The target is the bacterial transcriptional regulator SlyA: MGQVFKWLSILGRLSNVYADQQFKELNINSSHHVFIIHICINPGITQDKLKTLIYVHPSNITRALDYLEKEEYLTRETFVNDKRTSRLYPTEKAYKAFDTINKVMSDWETMITEDMTEEQAAEFLTLLKQAGNKGTEYFFGR

The starting binder is a nanobody: DVQLVESGGGLVQPGGSLRLSCAASESISGIRQLAWYRQGPGEQRELVAVILSDGRTNYADSVKGRFTISRDNAKNMVYLLMSNLRPEDTAVYYCNRDRTSPWGQGTQVTVSS

Structure prediction before any mutation:
Amino acid sequence: MGQVFKWLSILGRLSNVYADQQFKELNINSSHHVFIIHICINPGITQDKLKTLIYVHPSNITRALDYLEKEEYLTRETFVNDKRTSRLYPTEKAYKAFDTINKVMSDWETMITEDMTEEQAAEFLTLLKQAGNKGTEYFFGR
Amino acid sequence: DVQLVESGGGLVQPGGSLRLSCAASESISGIRQLAWYRQGPGEQRELVAVILSDGRTNYADSVKGRFTISRDNAKNMVYLLMSNLRPEDTAVYYCNRDRTSPWGQGTQVTVSS
């Protein structure tokens, strides 16, 4: 028993190793790419909103955002007359990285599903989403 | 680097309107994010409005409903249509993508009664 837990853990670790290798030229690693993705999809997102989307410890979020700002992947912006809320905007460097990150993630998915039929790969994704939704519901109450 | 040149500022009475223009030195069709900033006396440049290549926009709450950002990719122009202007809108206005393009000289908007 626990085979699902085991194999999810293995895939998670291997995807991080792959990401760390593939993202070296971007000066980022598996701790960073998910932030670039979310900020590029939702320019102007707040750090508080990111906490609800990226299920990591809050201190890790602050550390990652500080690094990404220093590396010029994002800017922290305040709108006029709203200095209490910082909003995160991607730079052009982030938009270029976004394209590379998506290609790398797509290549990884192709590799791990290579021995599956198209139907099996589609069902795999469906079942993964279903389980992920249950995990999200457990922690955050949909 | 794309060069961005602002124009269209001036002196206007409260309640008046202005349209600011930002001319780009090269095609903006591939630029995913363009924005207007403003800088009041002794202030830093702060974000006024953002327009994305997919048409999404963000505005400061204090200008929402009064200001409209737009882009014309065919003419390589970004615009800020300002209506119902208030004295607190007095500033130098700048356009940029994400602070990484060189800053232009800006265009002064002065709203005084």

The site spans SlyA's strand residues around E77 and Y89, the loop carrying F79 and V80, the helix bearing E92, Y95 and D99, and a patch at I41 and P43. The nanobody's CDR1 faces that helix, CDR2 meets target I41, P43 and Y89, and CDR3 reaches target E77, T91 and E92, while the framework lies along the loop. Numbering is sequential along each chain and follows no antibody scheme. All structures and binding effects here are computed, and none was measured experimentally.

Round 1 makes the mutation R97P in CDR3, where the arginine rests against target E92. The variant is predicted to bind far worse than the starting design, and no reliable complex emerges. Proline removes the long, positive side chain and constrains the backbone, and either change could unsettle the loop.

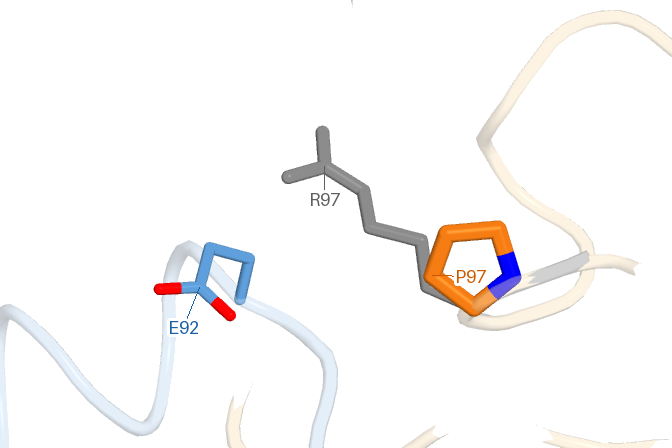
R97P is overlaid on the earlier pose beside target E92, with the old side chain gray, the new one orange and the target blue. These views use one predicted model apiece and draw its polar contacts as dashes; only those that persist from model to model count as bonds in the text.

Round 2 tries R56K in CDR2, replacing an arginine that hydrogen bonds to the backbone of target I41. Predicted affinity decreases sharply, and the binder's placement becomes uncertain. Lysine keeps the charge, so arginine's reach or its flat array of hydrogen bond donors may be what matters.

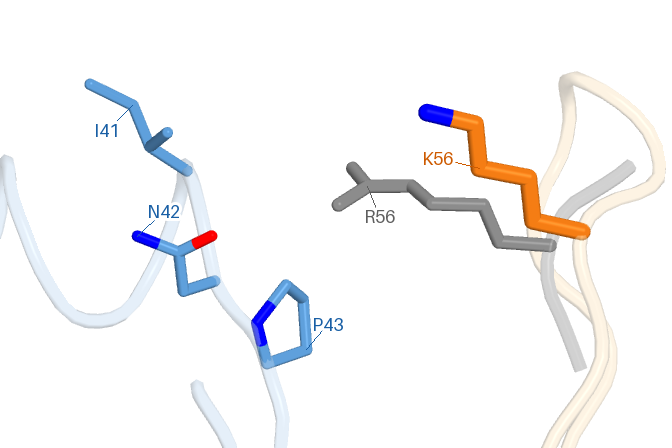
R56K is overlaid on the earlier pose near target I41, N42 and P43.

In round 3, R56Q puts a neutral amide in place of the same link to target I41. This variant is also predicted to bind much worse, with no dependable pose. Glutamine can donate a hydrogen bond but is shorter, which again suggests a need for arginine's length and shape.

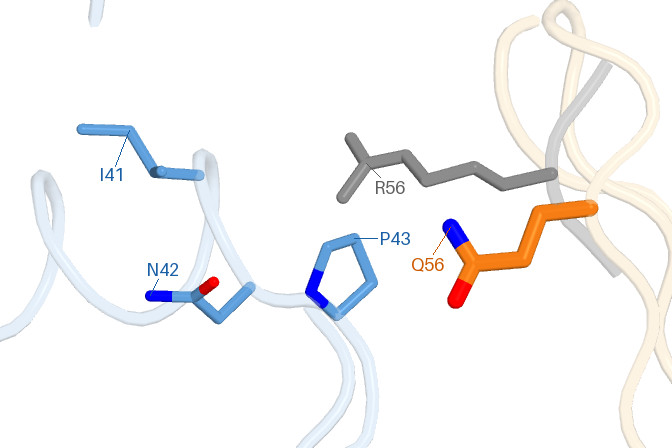
R56Q is shown with target I41, N42 and P43.

Round 4 introduces N58W in CDR2, where the asparagine hydrogen bonds to target Y89. Predicted affinity falls steeply, and the starting design remains the best so far. There is no trustworthy complex to inspect, but a bulky indole probably cannot fit where the small amide meets the tyrosine.

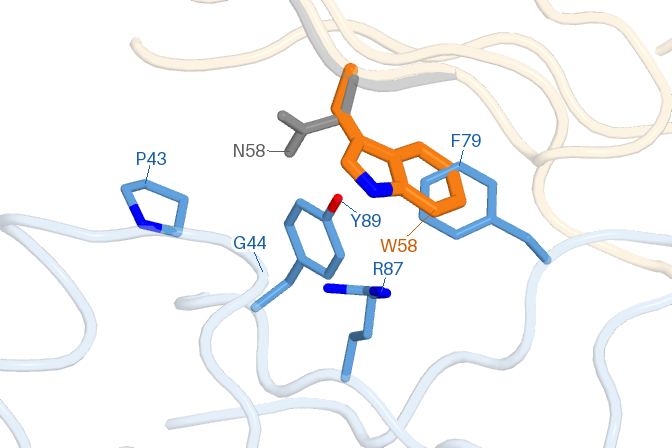
N58W is overlaid on the earlier pose among target P43, F79, R87 and Y89.

Round 5 makes Y59F, removing the hydroxyl from a CDR2 tyrosine that only grazes target F79. The variant is predicted to bind better, and Y59F is carried forward. The new ring just brushes target R87, and the larger changes lie elsewhere. Binder D61 gains a salt bridge to target R87 and binder N58 settles against target Y89, although binder K64 brings a like charge near that arginine. Binder R38 leaves target V80, binder E46 loses its salt bridge to target K83, and binder L47 loses its backbone hydrogen bond to target T78. The benefit may come from this shift in how the nanobody sits.

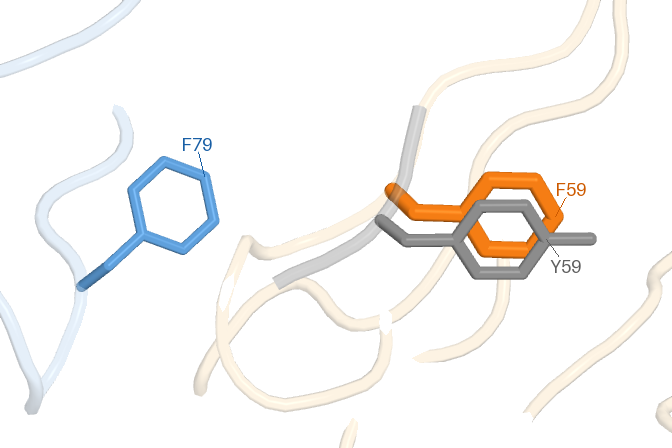
Y59F is shown with target F79.

Round 6 tests D98E in CDR3, where the aspartate lies against target T91 and hydrogen bonds to the backbone of target E92. Compared with the best design so far, predicted affinity decreases greatly, and no convincing pose is found. In this background, the extra methylene may push the carboxylate out of position.

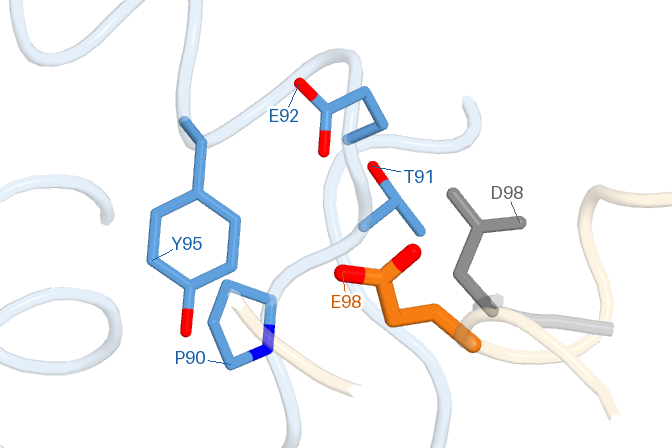
D98E is shown with target P90, T91, E92 and Y95.

Round 7 brings Q33Y to CDR1. The glutamine hydrogen bonds to the backbone of target P90 and to target Y95, which it also leans on. The variant is predicted to bind far worse and cannot be placed with confidence. A rigid, larger ring is unlikely to reproduce the amide's hydrogen bonds in the same space.

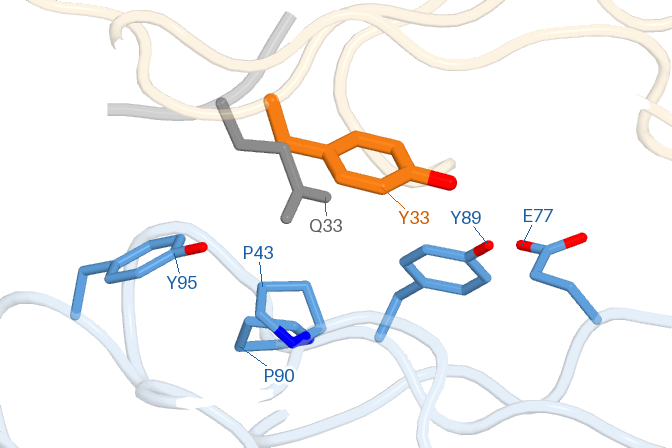
Q33Y is shown among target P43, E77, Y89, P90 and Y95.

In round 8, F59R replaces the binder phenylalanine that lightly touches target R87. Predicted affinity drops heavily, leaving no reliable pose. Repulsion from that target arginine is possible, as is the loss of a ring that supports CDR2, but so faint a contact does not settle the cause.

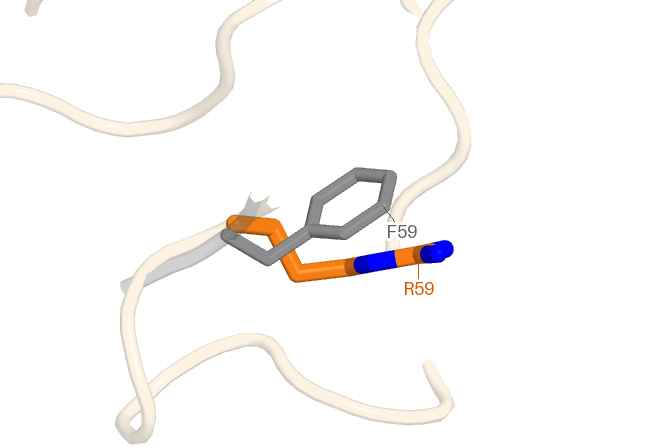
F59R is overlaid on the earlier pose, with no target residue close enough to draw.

Round 9 makes R32Y in CDR1, where the arginine lies against target Y95 and forms a salt bridge with target D99. The variant is predicted to bind much worse, and its position on SlyA is unresolved. Tyrosine cannot supply the charge pairing, and its ring may also crowd the helix.

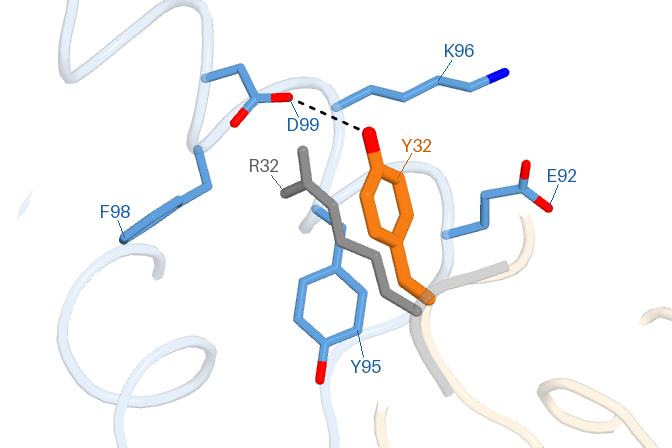
R32Y is shown with target E92, Y95, K96, F98 and D99.

Round 10 tries T100N at a CDR3 threonine with no consistent target contact. Predicted affinity increases, and T100N joins Y59F in the best design so far. The asparagine makes glancing contact with target E72, T75 and T91, and binder K64 no longer sits close to target R87. Relief of that repulsion could help, as could a change in the loop's shape, since the new contacts alone explain little.

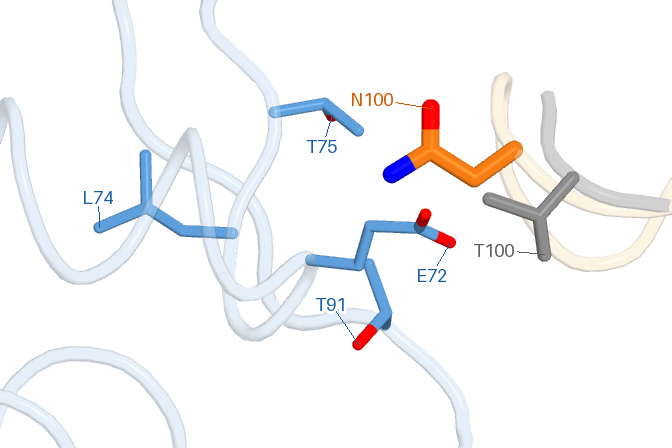
T100N is shown with target E72, L74, T75 and T91.

Round 11 repeats D98E, now alongside binder N100, with the aspartate still touching target T91 and bonding to the backbone of target E92. This time predicted affinity is about unchanged, and the mutation is not kept. Glutamate stays against target T91 but loses the hydrogen bond. Binder Y37 gains packing and a hydrogen bond with target E77, binder R38 returns to target V80, and binder N58 stops packing against target Y89. These changes may cancel out. The contrast with round 6 suggests that N100 makes CDR3 more tolerant of the longer acid.

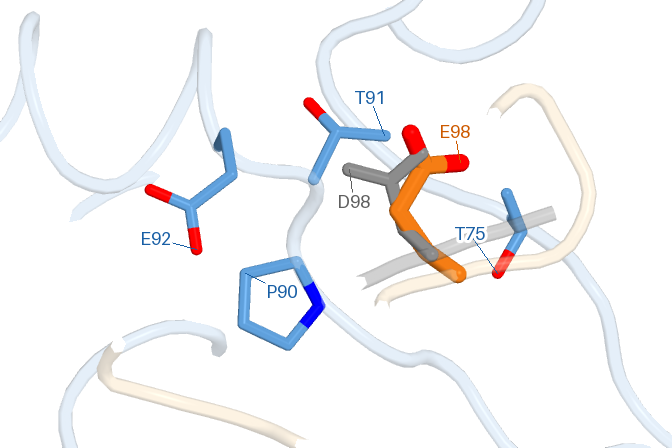
D98E is shown with target T75, P90, T91 and E92.

Round 12 introduces L52F in CDR2, where the leucine sits against target P43. The variant is predicted to bind about as well as the best design so far, so leucine stays. Phenylalanine keeps that contact and also reaches target Y89. There seems to be room for a larger hydrophobic group, but little to gain by filling it.

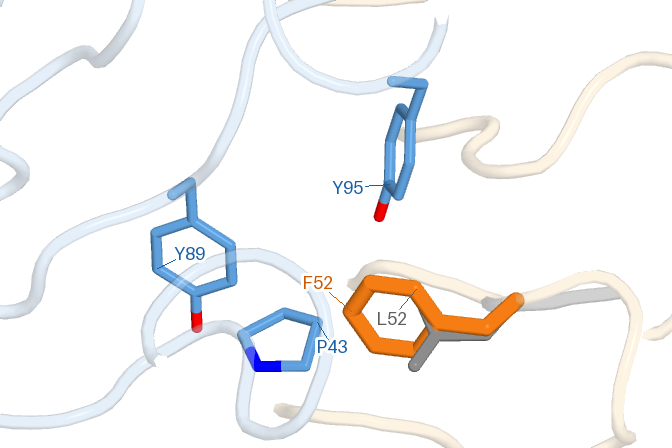
L52F is shown with target P43, Y89 and Y95.

In round 13, D98Y replaces the binder aspartate that meets target T91 and the backbone of target E92. Predicted affinity decreases steeply, and no credible complex forms. Glutamate is tolerated in this same background, so the likely problem is the ring's bulk, the missing carboxylate or both.

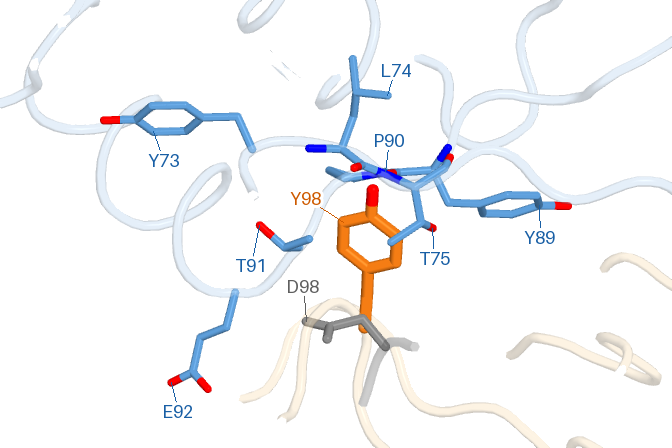
D98Y is overlaid on the earlier pose near target L74, T75, P90, T91 and E92.

Round 14 tests R97S, at a binder arginine that now both rests on target E92 and forms a salt bridge with it. The variant is predicted to bind far worse, with no settled pose. Serine, like proline earlier, is short and uncharged, which suggests that backbone constraint alone does not account for this position's sensitivity.

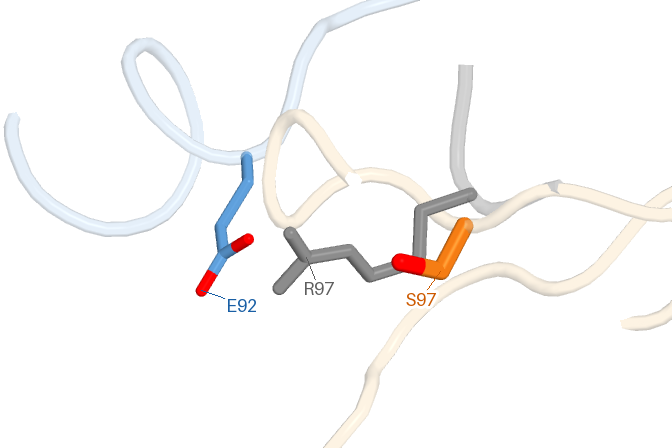
R97S is overlaid on the earlier pose beside target E92.

Round 15 tests R97K, at the same arginine paired with target E92. The variant is predicted to bind better, and R97K is carried forward with Y59F and T100N. Lysine makes only faint contact with that glutamate. Meanwhile, binder Y37 gains a hydrogen bond and packing with target E77, binder R38 meets target V80, and binder N58 loses its packing on target Y89. A long, positive side chain may preserve attraction to the acidic surface while letting the framework settle. However, the same shifts bring no predicted gain in round 11, so they are not a full explanation.

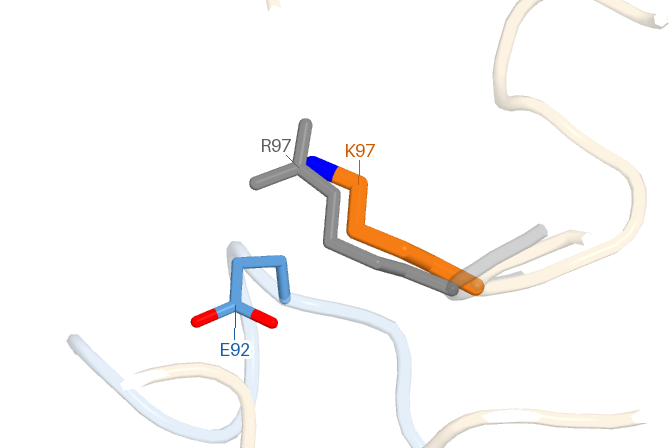
R97K is shown with target E92.

Round 16 makes F59Y, restoring the hydroxyl to a binder ring that now skims target F79. Predicted affinity is essentially level, and phenylalanine is retained. Tyrosine makes the same marginal contact. The advantage seen in round 5 therefore appears to depend on the rest of the sequence, fading once the CDR3 mutations are present.

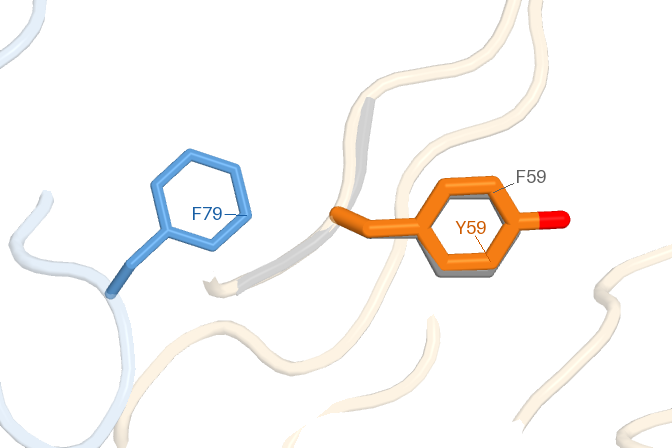
F59Y is shown with target F79.

Round 17 tries R32T, replacing the CDR1 arginine that lies on target Y95 and pairs with target D99. The variant is predicted to bind worse and is set aside. Threonine still touches target Y95, but the salt bridge disappears and binder A60 loses contact with target V80. Together with R32Y, this points to the charge pairing as a useful part of arginine's role.

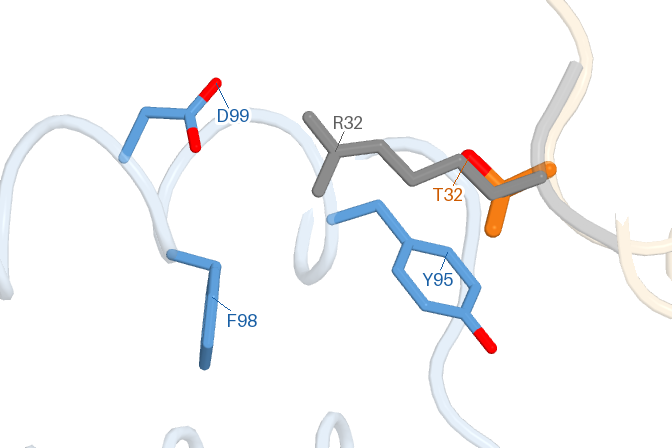
R32T is shown with target Y95, F98 and D99.

The best design overall carries Y59F, R97K and T100N: DVQLVESGGGLVQPGGSLRLSCAASESISGIRQLAWYRQGPGEQRELVAVILSDGRTNFADSVKGRFTISRDNAKNMVYLLMSNLRPEDTAVYYCNKDRNSPWGQGTQVTVSS

It is predicted to bind far better than the starting design, and its modelled interface is moderately confident.

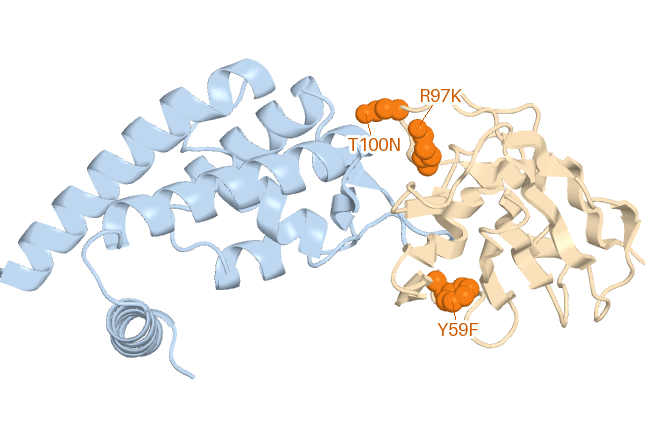
The final complex shows SlyA in pale blue and the nanobody in pale orange, with the Y59F, R97K and T100N side chains as orange spheres.

The predictions favor a binder that preserves a specific set of polar contacts with SlyA. In CDR1, that means arginine at 32 for target Y95 and D99, and glutamine at 33 for target Y95 and the P90 backbone. In CDR2, it means arginine at 56 for the backbone of target I41, and a small amide at 58 for target Y89. In CDR3, they favor a long, positive residue at 97 near target E92, with lysine ahead of arginine, an acid at 98 against target T91, with aspartate the safer choice, and asparagine over threonine at 100. Binder position 52 accepts leucine or phenylalanine, and position 59 accepts phenylalanine or tyrosine in the final background.

The modelled interface also rests on residues that no round mutates, so their preferences are untested. Binder L47 lies against target E77, F79 and Y89 and pairs its backbone with target T78 and V80. Binder Y37 and R99 engage target E77, while binder R38, E46 and A60 gather around target V80.

The predictions disfavor large aromatic rings at binder positions 32, 33, 58 and 98, loss of the positive charge at 32 or 97, arginine at 59, and even a conservative lysine at 56. The predicted gains come from modest substitutions whose new side chains only lightly touch SlyA, and because such effects can shift with the surrounding sequence, each is best judged in the design that will carry it.